Redesigning a nanobody against an archaeal NIPSNAP domain protein

The target is a NIPSNAP domain-containing protein from a Thorarchaeota archaeon, and the binder is a nanobody. Both are numbered sequentially along the chains shown, not by an antibody scheme.

Target: MALIMMYKTQIKPDKLEEMDELRGAFMDIYEKHDVDVIGHWRESKTPHISYYMARYDDEDDYTKTVLKLHEDHQYRELTARLNEIRTDFEATRLTPV
Starting binder: QVQLQESGGGLVQAGGSLRLSCAASGNIYRILWSGWYRQAPGKERELVASIFGSGRINYADSVKGRFTISRDNAKNTVYLQMNSLKPEDTAVYYCAALITVSYSGSFGYGEPFLYWGQGTQVTVSS

Here is the predicted structure of the unmutated complex.
């Protein structure tokens, strides 16, 4: 069963430029690990809140991918930088209708 | 924060059995994956058994048919039943788990992280 993970991220409002840089760098890592990123969005009135979605074949594919990402030194470095500016985060599991 | 605590290690004669336990505690929302690793002196850490949130299980070839991983979701505990133990099974055994924590923030959950226990010694004598 296909799985869509939707990620909602809130950052410090004065860190939009750093977030844009981080987003670009994360996309390189996701490409390296064949993560199917569907897209990125910001909330139109609150640009420090953003979303992205990734498609996985199933829950196990998601889990394997996350395990691989955590072994990647570049991913860990980027995550540490993100954590310095991130104030909230949520992952939502979506399945097709 | 999440902590993993292993128990059940010890000294056993070849052919014997041990059961390892790994209890997870803290603000746990979801355990996506649990695994048992082992590391013998002078060797790299190796994954010997794992169980996904889906219930899918994997074993290293060296332990297939002898080791069984299982879990009790109500207790957030994973087990490794080790039968027909051999001297080459001697190692420090570590439990690891990929866990999403519960959060008091407005959005609910954090991202999943890989947590490790402190390890438990298993020694198999000839």
């Amino acid at each position: 069963m296909a799985l869509i993970m939707m990620y909602k991220t809130q950052i410090k409002p004065d860190k939009l430029e750093e977030m844009d840089e981080l987003r670009g760098a994360f996309m390189d890592i996701y490409e390296k690990h064949d993560v199917d990123v569907i897209g990125h969005w910001r909330e139109s009135k609150t640009p420090h809140i953003s979303y992205y979605m990734a498609r996985y074949d199933d829950e196990d594919d998601y889990t394997k991918t996350v395990l691989k990402l955590h072994e990647d030194h570049q991913y860990r470095e980027l995550t540490a930088r993100l954590n310095e500016i991130r104030t909230d985060f949520e992952a939502t599991r979506l399945t097709p209708v | 924060q999440v902590q993993l605590q292993e128990s059940g290690g010890g000294l056993v004669q070849a052919g014997g059995s041990l059961r390892l336990s790994c209890a997870a505690s803290g603000n746990i929302y979801r355990i996506l994956w649990s695994g048992w690793y082992r590391q013998a002196p002078g060797k790299e850490r190796e994954l010997v058994a794992s169980i996904f949130g889906s219930g899918r299980i994997n074993y290293a070839d060296s332990v297939k048919g002898r080791f069984t991983i299982s879990r009790d979701n109500a207790k957030n505990t994973v087990y490794l039943q080790m039968n027909s133990l051999k001297p080459e099974d001697t190692a420090v055994y570590y439990c690891a788990a990929l866990i999403t924590v519960s959060y008091s923030g407005s959005f609910g959950y954090g991202e999943p992280f890989l947590y490790w226990g402190q390890g438990t010694q298993v020694t198999v004598s000839s």

Every structure and binding effect described here is computed; nothing was measured.

The nanobody sits on a patch where helix residues of the target (Asp60, Thr63, Lys64, Val66, Leu67, His70) lie near strand residues (Phe89, Glu90, Arg93). In the starting model, binder Trp33 in CDR1 and Leu98 in CDR3 cover the greasy part of the helix, around Leu67. In CDR2, Phe52 packs nearby and Ser54 hydrogen-bonds to the target's Asp60. Further along CDR3, Ser106 and Phe107 meet Asp88, and Glu111 forms a salt bridge with Arg86. Each step below mutates the best design so far, called the baseline.

The first step combines leucine 32 to arginine, serine 54 to aspartate, phenylalanine 107 to leucine and leucine 114 to glutamate. Leu32 lightly touches the target's Tyr62, Thr63 and Arg93, Leu114 grazes Leu67 and His70, and Phe107 packs broadly from Lys8 to Glu90. Judged against the baseline, the set is predicted to confer strongly diminished binding, so the baseline stays. The model finds no reliable placement for the variant. One likely factor is like charge: arginine 32 would sit near the target's Arg93, and aspartate 54 near its Asp60.

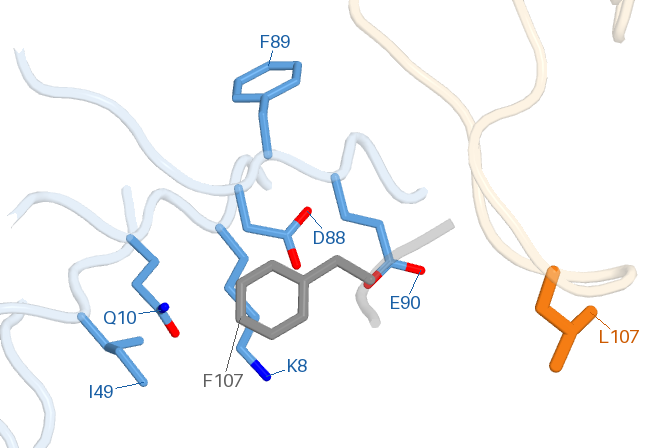
Phenylalanine 107 to leucine, old side chain gray and new one orange, laid onto the earlier design's pose, with target residues including Lys8, Gln10, Asp88, Phe89 and Glu90 in blue. The close-ups each come from a single predicted structure, whose polar contacts are dashed; the text goes by what most predictions agree on, which may be fewer bonds.

Next come arginine 56 to lysine, leucine 98 to isoleucine, tyrosine 109 to asparagine and proline 112 to phenylalanine. Arg56 lies near the target's Lys64, Leu98 packs on Val66 and Leu67, Tyr109 brushes the strand at Phe89 to Ala91, and Pro112 packs on Val66 while its backbone hydrogen-bonds to His70. This is probably a much worse binder, and it is dropped. Again no trustworthy pose emerges. The bulky phenylalanine may crowd the spot that compact proline fills, but the set can't be untangled.

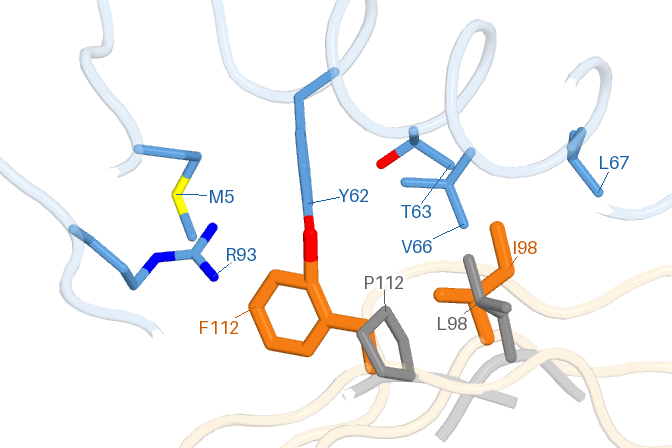
Proline 112 to phenylalanine and leucine 98 to isoleucine, with target residues including Tyr62, Thr63, Val66 and Leu67.

The following step changes leucine 98 to aspartate, phenylalanine 107 to tyrosine, glutamate 111 to leucine and phenylalanine 113 to tryptophan. Glu111 holds the salt bridge to the target's Arg86 and packs on Phe89; Phe113 only grazes His70. Given these mutations, the variant is expected to fall far short of the baseline, which is kept. Its placement can't be trusted either. A charged aspartate is a poor match for the greasy surface of Val66 and Leu67, which probably contributes.

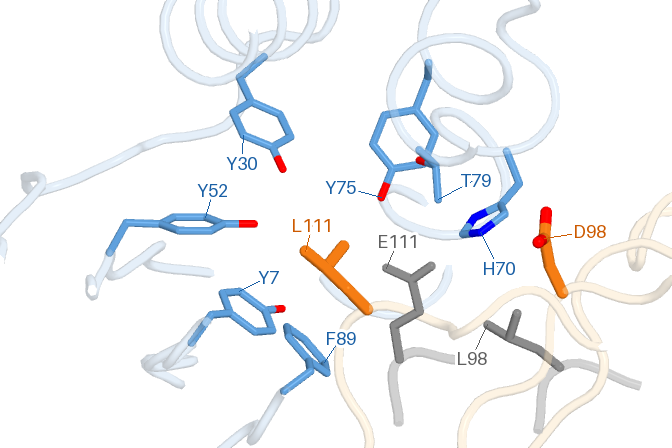
Glutamate 111 to leucine and leucine 98 to aspartate, with target residues including Tyr7, His70, Tyr75 and Phe89.

A smaller set pairs phenylalanine 107 to serine with phenylalanine 113 to leucine. It removes the large ring that packs on the target's Lys8, Gln10, Asp88, Phe89 and Glu90. Set against the baseline, the prediction reads equivalent, and neither mutation is carried forward. Serine 107 keeps only a light touch on Glu90, and leucine 113 still grazes His70. Leu114 now packs on His70, which may offset some of the loss.

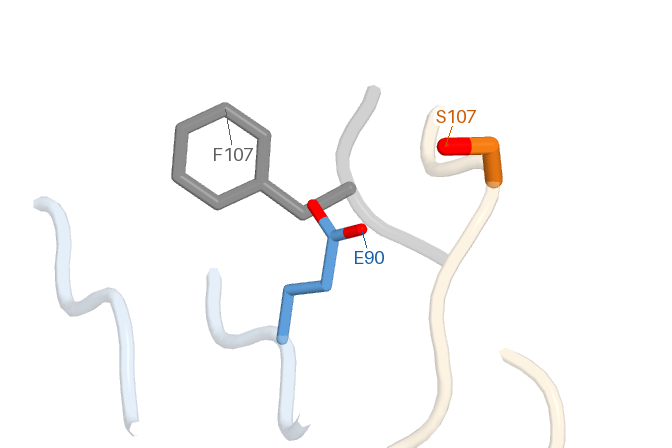
Phenylalanine 107 to serine, with the old binder laid onto the new pose and the target's Glu90 shown.

Leucine 98 to tryptophan, serine 106 to methionine and phenylalanine 113 to methionine come together next. Leu98 packs on the target's Val66 and Leu67, while Ser106 hydrogen-bonds to Asp88 through both its side chain and its backbone. Judged against the baseline, this trio is predicted to bind far less well, and the baseline stands. No dependable pose is available. Methionine cannot replace the serine side chain's hydrogen bond, one plausible cost among several.

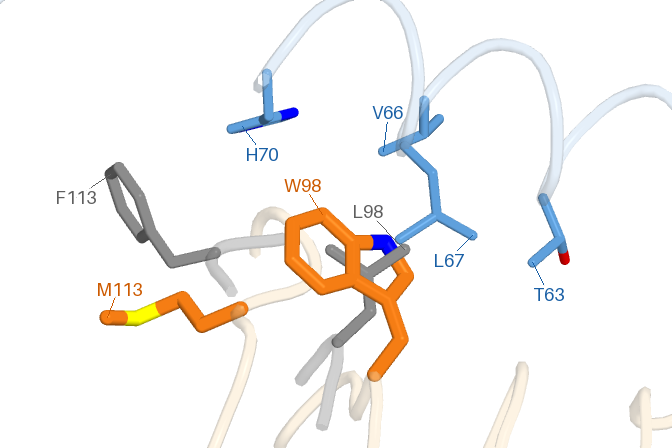
Leucine 98 to tryptophan and phenylalanine 113 to methionine, with the target's Thr63, Val66, Leu67 and His70.

The next variant carries leucine 32 to histidine, glycine 110 to valine and proline 112 to valine. Leu32 and Gly110 make only light contacts, the latter with the target's Phe89, while Pro112 contributes packing on Val66 and a backbone hydrogen bond to His70. It is probably a neutral change, and the baseline is retained. Valine 112 loses that hydrogen bond and touches Val66 only lightly. Leu98 adds packing on Thr63 and Leu114 on His70, so small gains may balance small losses.

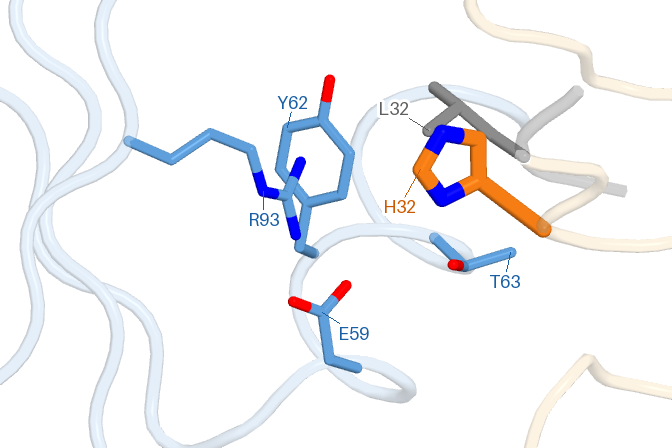
Leucine 32 to histidine, with the target's Glu59, Tyr62, Thr63 and Arg93.

Now serine 104 becomes arginine, tyrosine 109 glycine and phenylalanine 113 glycine, all in CDR3. Ser104 has no steady target contact, and the two aromatic residues only graze the strand and His70. With these mutations, the variant is expected to surpass the baseline in binding, and all three are carried forward. Arginine 104 lightly touches the target's Thr87, and Leu114 packs on His70. Since that packing also appeared in variants predicted to be merely equal, the contacts don't really explain the gain.

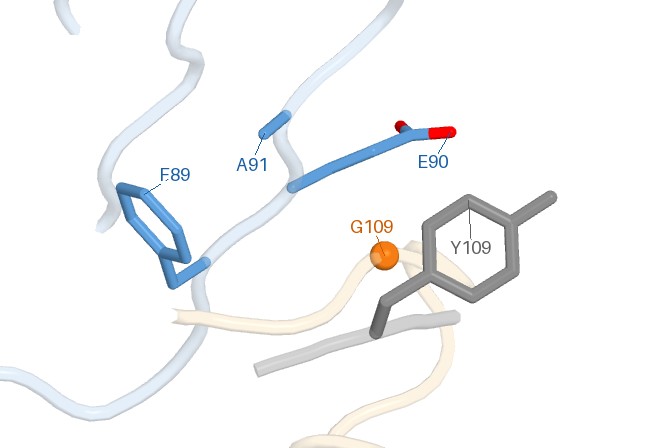
Tyrosine 109 to glycine, with the target's Phe89, Glu90 and Ala91.

On this new baseline, arginine 30 goes to tryptophan, leucine 32 to threonine and glycine 105 to lysine. Arg30 packs on the target's Arg93 despite their like charge, Leu32 lightly touches Glu59 to Arg93, and Gly105 grazes Asp88. The comparison comes out as a predicted worse binder, so the mutations are discarded. The whole pose shifts: tryptophan 30 and lysine 105 find no steady partner, Tyr103 loses packing on Asp88 and Phe89, and Glu111 loses its salt bridge to Arg86. Losing that charge pair with nothing in its place may explain part of the drop.

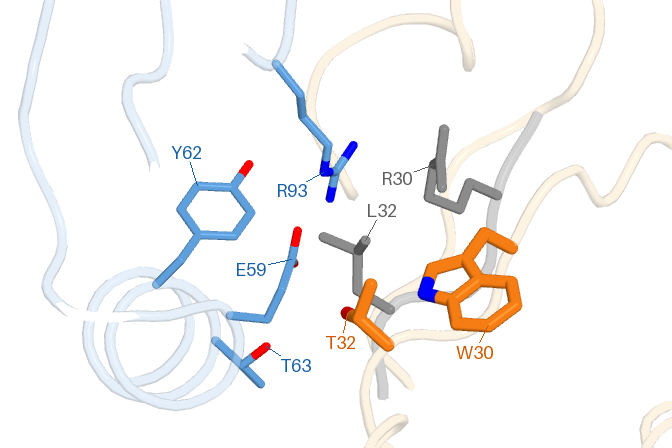
Leucine 32 to threonine and arginine 30 to tryptophan, with the target's Glu59, Tyr62, Thr63 and Arg93.

Serine 54 to asparagine and tyrosine 103 to arginine follow. Ser54 hydrogen-bonds to the target's Asp60; Tyr103 hydrogen-bonds to Arg86 and packs from there to Phe89. Judged against the baseline, the pair is predicted to confer diminished binding and goes no further. Asparagine 54 keeps its hydrogen bond. Arginine 103 gains a salt bridge with Asp88 and a hydrogen bond to the backbone of Phe89, but gives up the aromatic packing, which may matter more here.

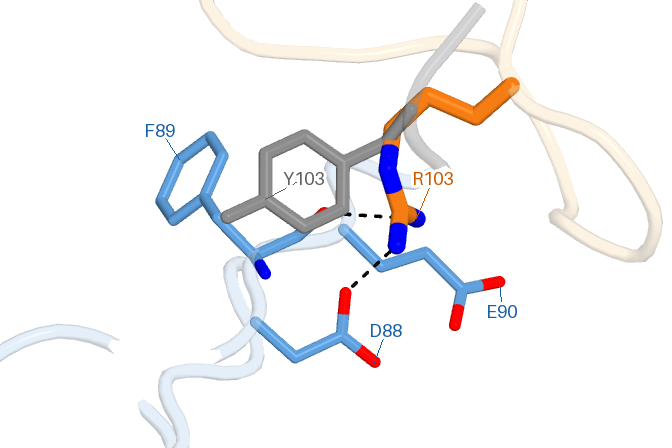
Tyrosine 103 to arginine, with the old binder laid onto the new pose and the target's Asp88, Phe89 and Glu90 shown.

The next step places three tyrosines in CDR1, from arginine 30, leucine 32 and tryptophan 33, and changes arginine 56 to serine. Arg30 packs on the target's Arg93, Leu32 makes light contacts, Trp33 packs on Thr63 and Leu67, and Arg56 forms a salt bridge with Asp60 while lying close to Lys64. This is probably a better binder, and all four mutations join the baseline. Tyrosine 30 hydrogen-bonds to and packs on Glu59, tyrosine 32 packs on Glu59 and Tyr62, tyrosine 33 keeps the tryptophan's contacts, and serine 56 hydrogen-bonds to Asp60. Replacing like-charged neighbors with polar aromatic contacts probably helps, though no single mutation can be credited.

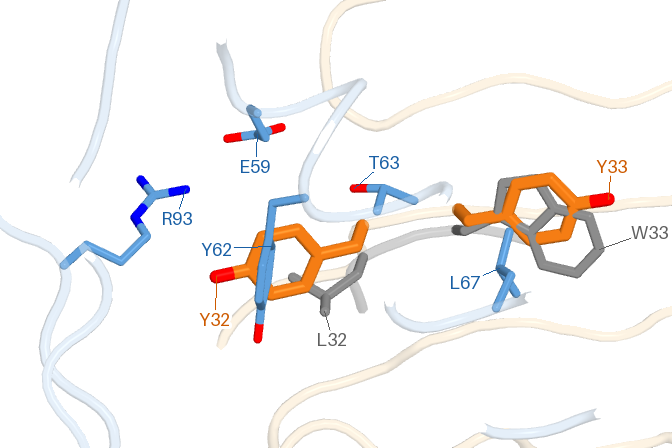
Leucine 32 to tyrosine and tryptophan 33 to tyrosine, with the target's Glu59, Tyr62, Thr63, Leu67 and Arg93.

Tyrosine 32 to isoleucine and glycine 108 to serine are tried next. Tyr32 packs on the target's Glu59 and Tyr62, and Gly108 grazes Glu90. The variant is expected to fall short of the baseline, which remains. Isoleucine 32 packs on Tyr62 and Thr63 instead, and Tyr103 gains a hydrogen bond to Asp88. However, Tyr30 loses both its contacts with Glu59, and Phe107 its packing on Glu90. The weaker hold on Glu59 is a reasonable suspect.

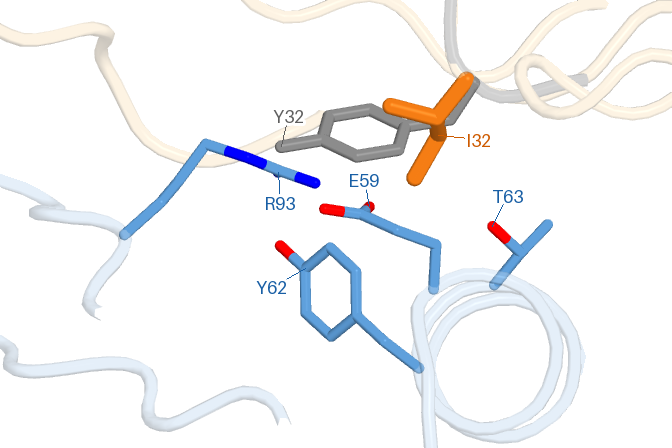
Tyrosine 32 to isoleucine, with the target's Glu59, Tyr62, Thr63 and Arg93.

Another set joins tyrosine 33 to serine, serine 54 to arginine and leucine 98 to histidine. It alters the packing on the target's Thr63, Val66 and Leu67 as well as the hydrogen bond to Asp60. Measured only by prediction, it reads as far worse than the baseline, and none of it is kept. The model offers no reliable pose. Small, polar serine cannot cover the greasy helix surface as tyrosine does, which likely hurts.

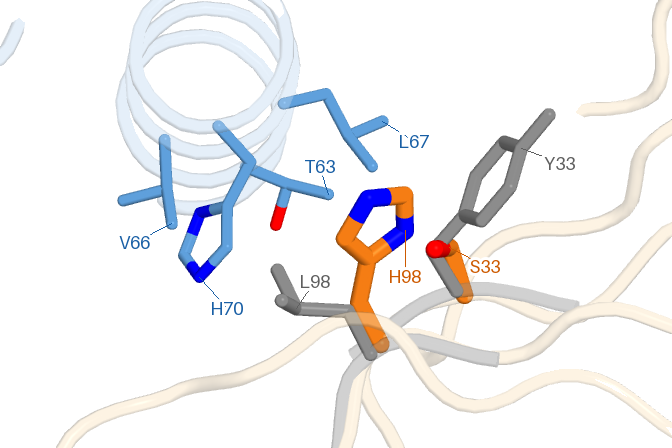
Leucine 98 to histidine and tyrosine 33 to serine, laid onto the earlier design's pose, with the target's Thr63, Val66, Leu67 and His70.

Two serines then become asparagines, at positions 54 and 106. Ser54 hydrogen-bonds to the target's Asp60, while Ser106 now only grazes Asp88. Judged against the baseline, the pair is predicted to confer much weaker binding, so both serines stay. Asparagine 54 retains its hydrogen bond and asparagine 106 loses a light touch. Those contacts don't account for so large a drop.

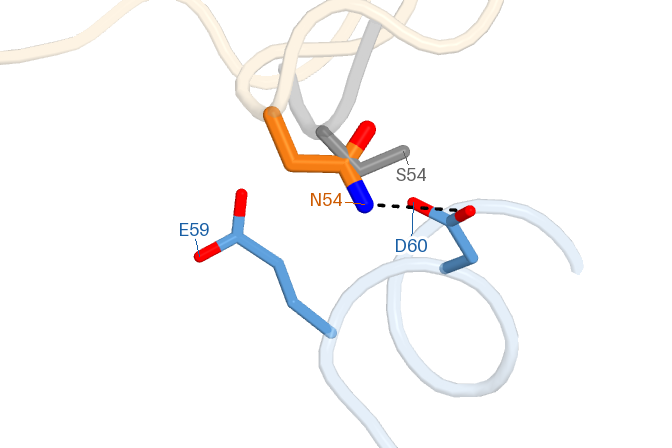
Serine 54 to asparagine, with the target's Glu59 and Asp60.

The next four are tyrosine 30 to alanine, leucine 98 to glutamine, glycine 110 to aspartate and leucine 114 to phenylalanine. They touch the contacts with the target's Glu59, the packing on Val66 and Leu67, a light contact with Ala91 and the packing on His70. This is probably a much worse binder, and the baseline is unchanged. No pose can be trusted. Alanine lacks the ring and hydroxyl that tyrosine 30 offers Glu59, a likely part of the cost.

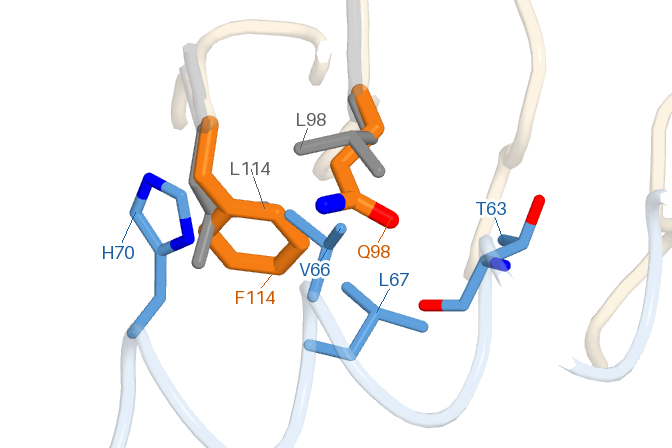
Leucine 98 to glutamine and leucine 114 to phenylalanine, laid onto the earlier design's pose, with the target's Thr63, Val66, Leu67 and His70.

Milder swaps follow: tyrosine 32 to leucine, tyrosine 33 to phenylalanine, glycine 109 to alanine and glutamate 111 to aspartate. The two tyrosines pack along the target's helix from Glu59 to Leu67, and Glu111 pairs with Arg86. The variant is expected to fall short of the baseline, so nothing is adopted. Aspartate 111 keeps the salt bridge and the packing on Phe89, but phenylalanine 33 loses Thr63, leucine 32 trades Glu59 for Thr63, and Tyr30 lets go of Glu59. Losing polar aromatic contacts near Glu59 may again be part of the reason.

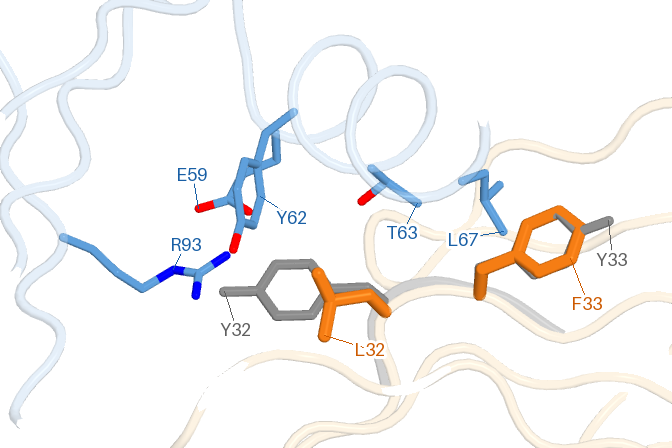
Tyrosine 32 to leucine and tyrosine 33 to phenylalanine, with the target's Glu59, Tyr62, Thr63, Leu67 and Arg93.

Tyrosine 30 to aspartate, serine 54 to glycine and serine 56 to arginine form the next set. Tyr30 contacts the target's Glu59, and both serines hydrogen-bond to Asp60. Against the baseline, the predicted result is far worse, and the set is rejected. Arginine 56 forms a salt bridge with Asp60, and Tyr32 turns to Arg93, but aspartate 30 and glycine 54 hold nothing steadily. An acid at position 30 would be repelled by nearby Glu59, a probable contributor.

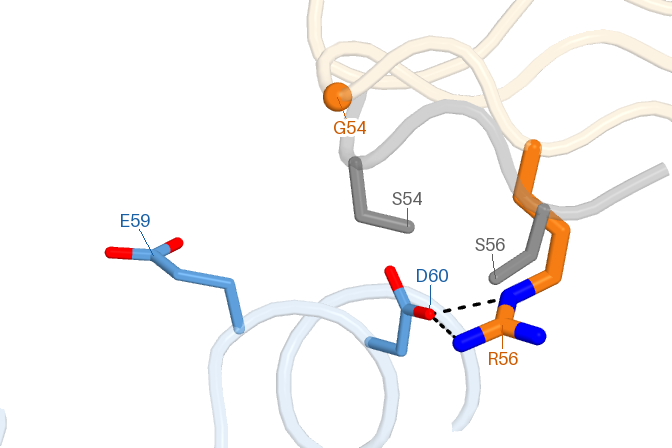
Serine 56 to arginine and serine 54 to glycine, with the target's Glu59 and Asp60.

Glycine 108 to arginine and glutamate 111 to tyrosine are paired next. Gly108 grazes the target's Glu90, and Glu111 makes the salt bridge to Arg86 and packs on Phe89. Judged against the baseline, the pair is predicted to confer improved binding, and both mutations are carried forward. Tyrosine 111 packs on Tyr7, Val66 and Phe89 and hydrogen-bonds to Tyr75, while arginine 108 lightly touches Phe89. The aromatic ring suits these largely nonpolar neighbors and probably outweighs the lost salt bridge, though arginine 108 may contribute.

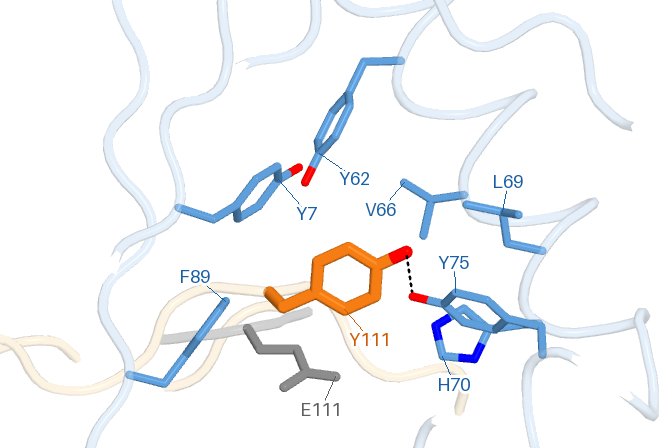
Glutamate 111 to tyrosine, with target residues including Tyr7, Val66, His70, Tyr75 and Phe89.

That variant is the best design overall, predicted to bind far better than the starting nanobody, with a confidently modelled interface.

Final binder: QVQLQESGGGLVQAGGSLRLSCAASGNIYYIYYSGWYRQAPGKERELVASIFGSGSINYADSVKGRFTISRDNAKNTVYLQMNSLKPEDTAVYYCAALITVSYRGSFRGGYPGLYWGQGTQVTVSS

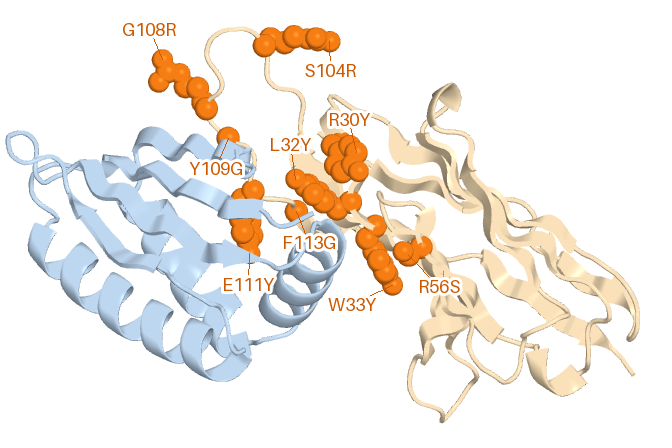
The whole final complex, with the target in pale blue, the binder in pale orange and the side chains that differ from the start as orange spheres.

What does this target want from a binder? The predictions favor a CDR1 rich in tyrosine: positions 30 and 32 to engage Glu59 and its neighbors, and position 33 to cover Thr63 and Leu67. Aliphatic replacements at 32 and an acid or alanine at 30 appear only in sets predicted to be worse. In CDR2, small hydroxyl side chains at 54 and 56 suit Asp60. Serine 54 looks worth keeping, although asparagine preserves its hydrogen bond and still appears only in weaker sets.

In CDR3, leucine 98 fits the greasy surface of Val66 and Leu67. Isoleucine, aspartate, tryptophan, histidine and glutamine there all came in sets predicted far worse, though never alone. Tyrosine 111 reaches Tyr7, Val66, Phe89 and Tyr75, proline 112 and leucine 114 support the region around His70, and serine 106 is best left alone, for reasons the contacts don't settle. Positions 107 and 113 look more forgiving: losing the large ring at both left predicted binding unchanged. Above all, the predictions advise against acids near Glu59 and Asp60, extra positive charge near Arg93, and polar side chains over the helix's greasy patch. Because most mutations were tested in groups, these are preferences to test one at a time, not settled rules.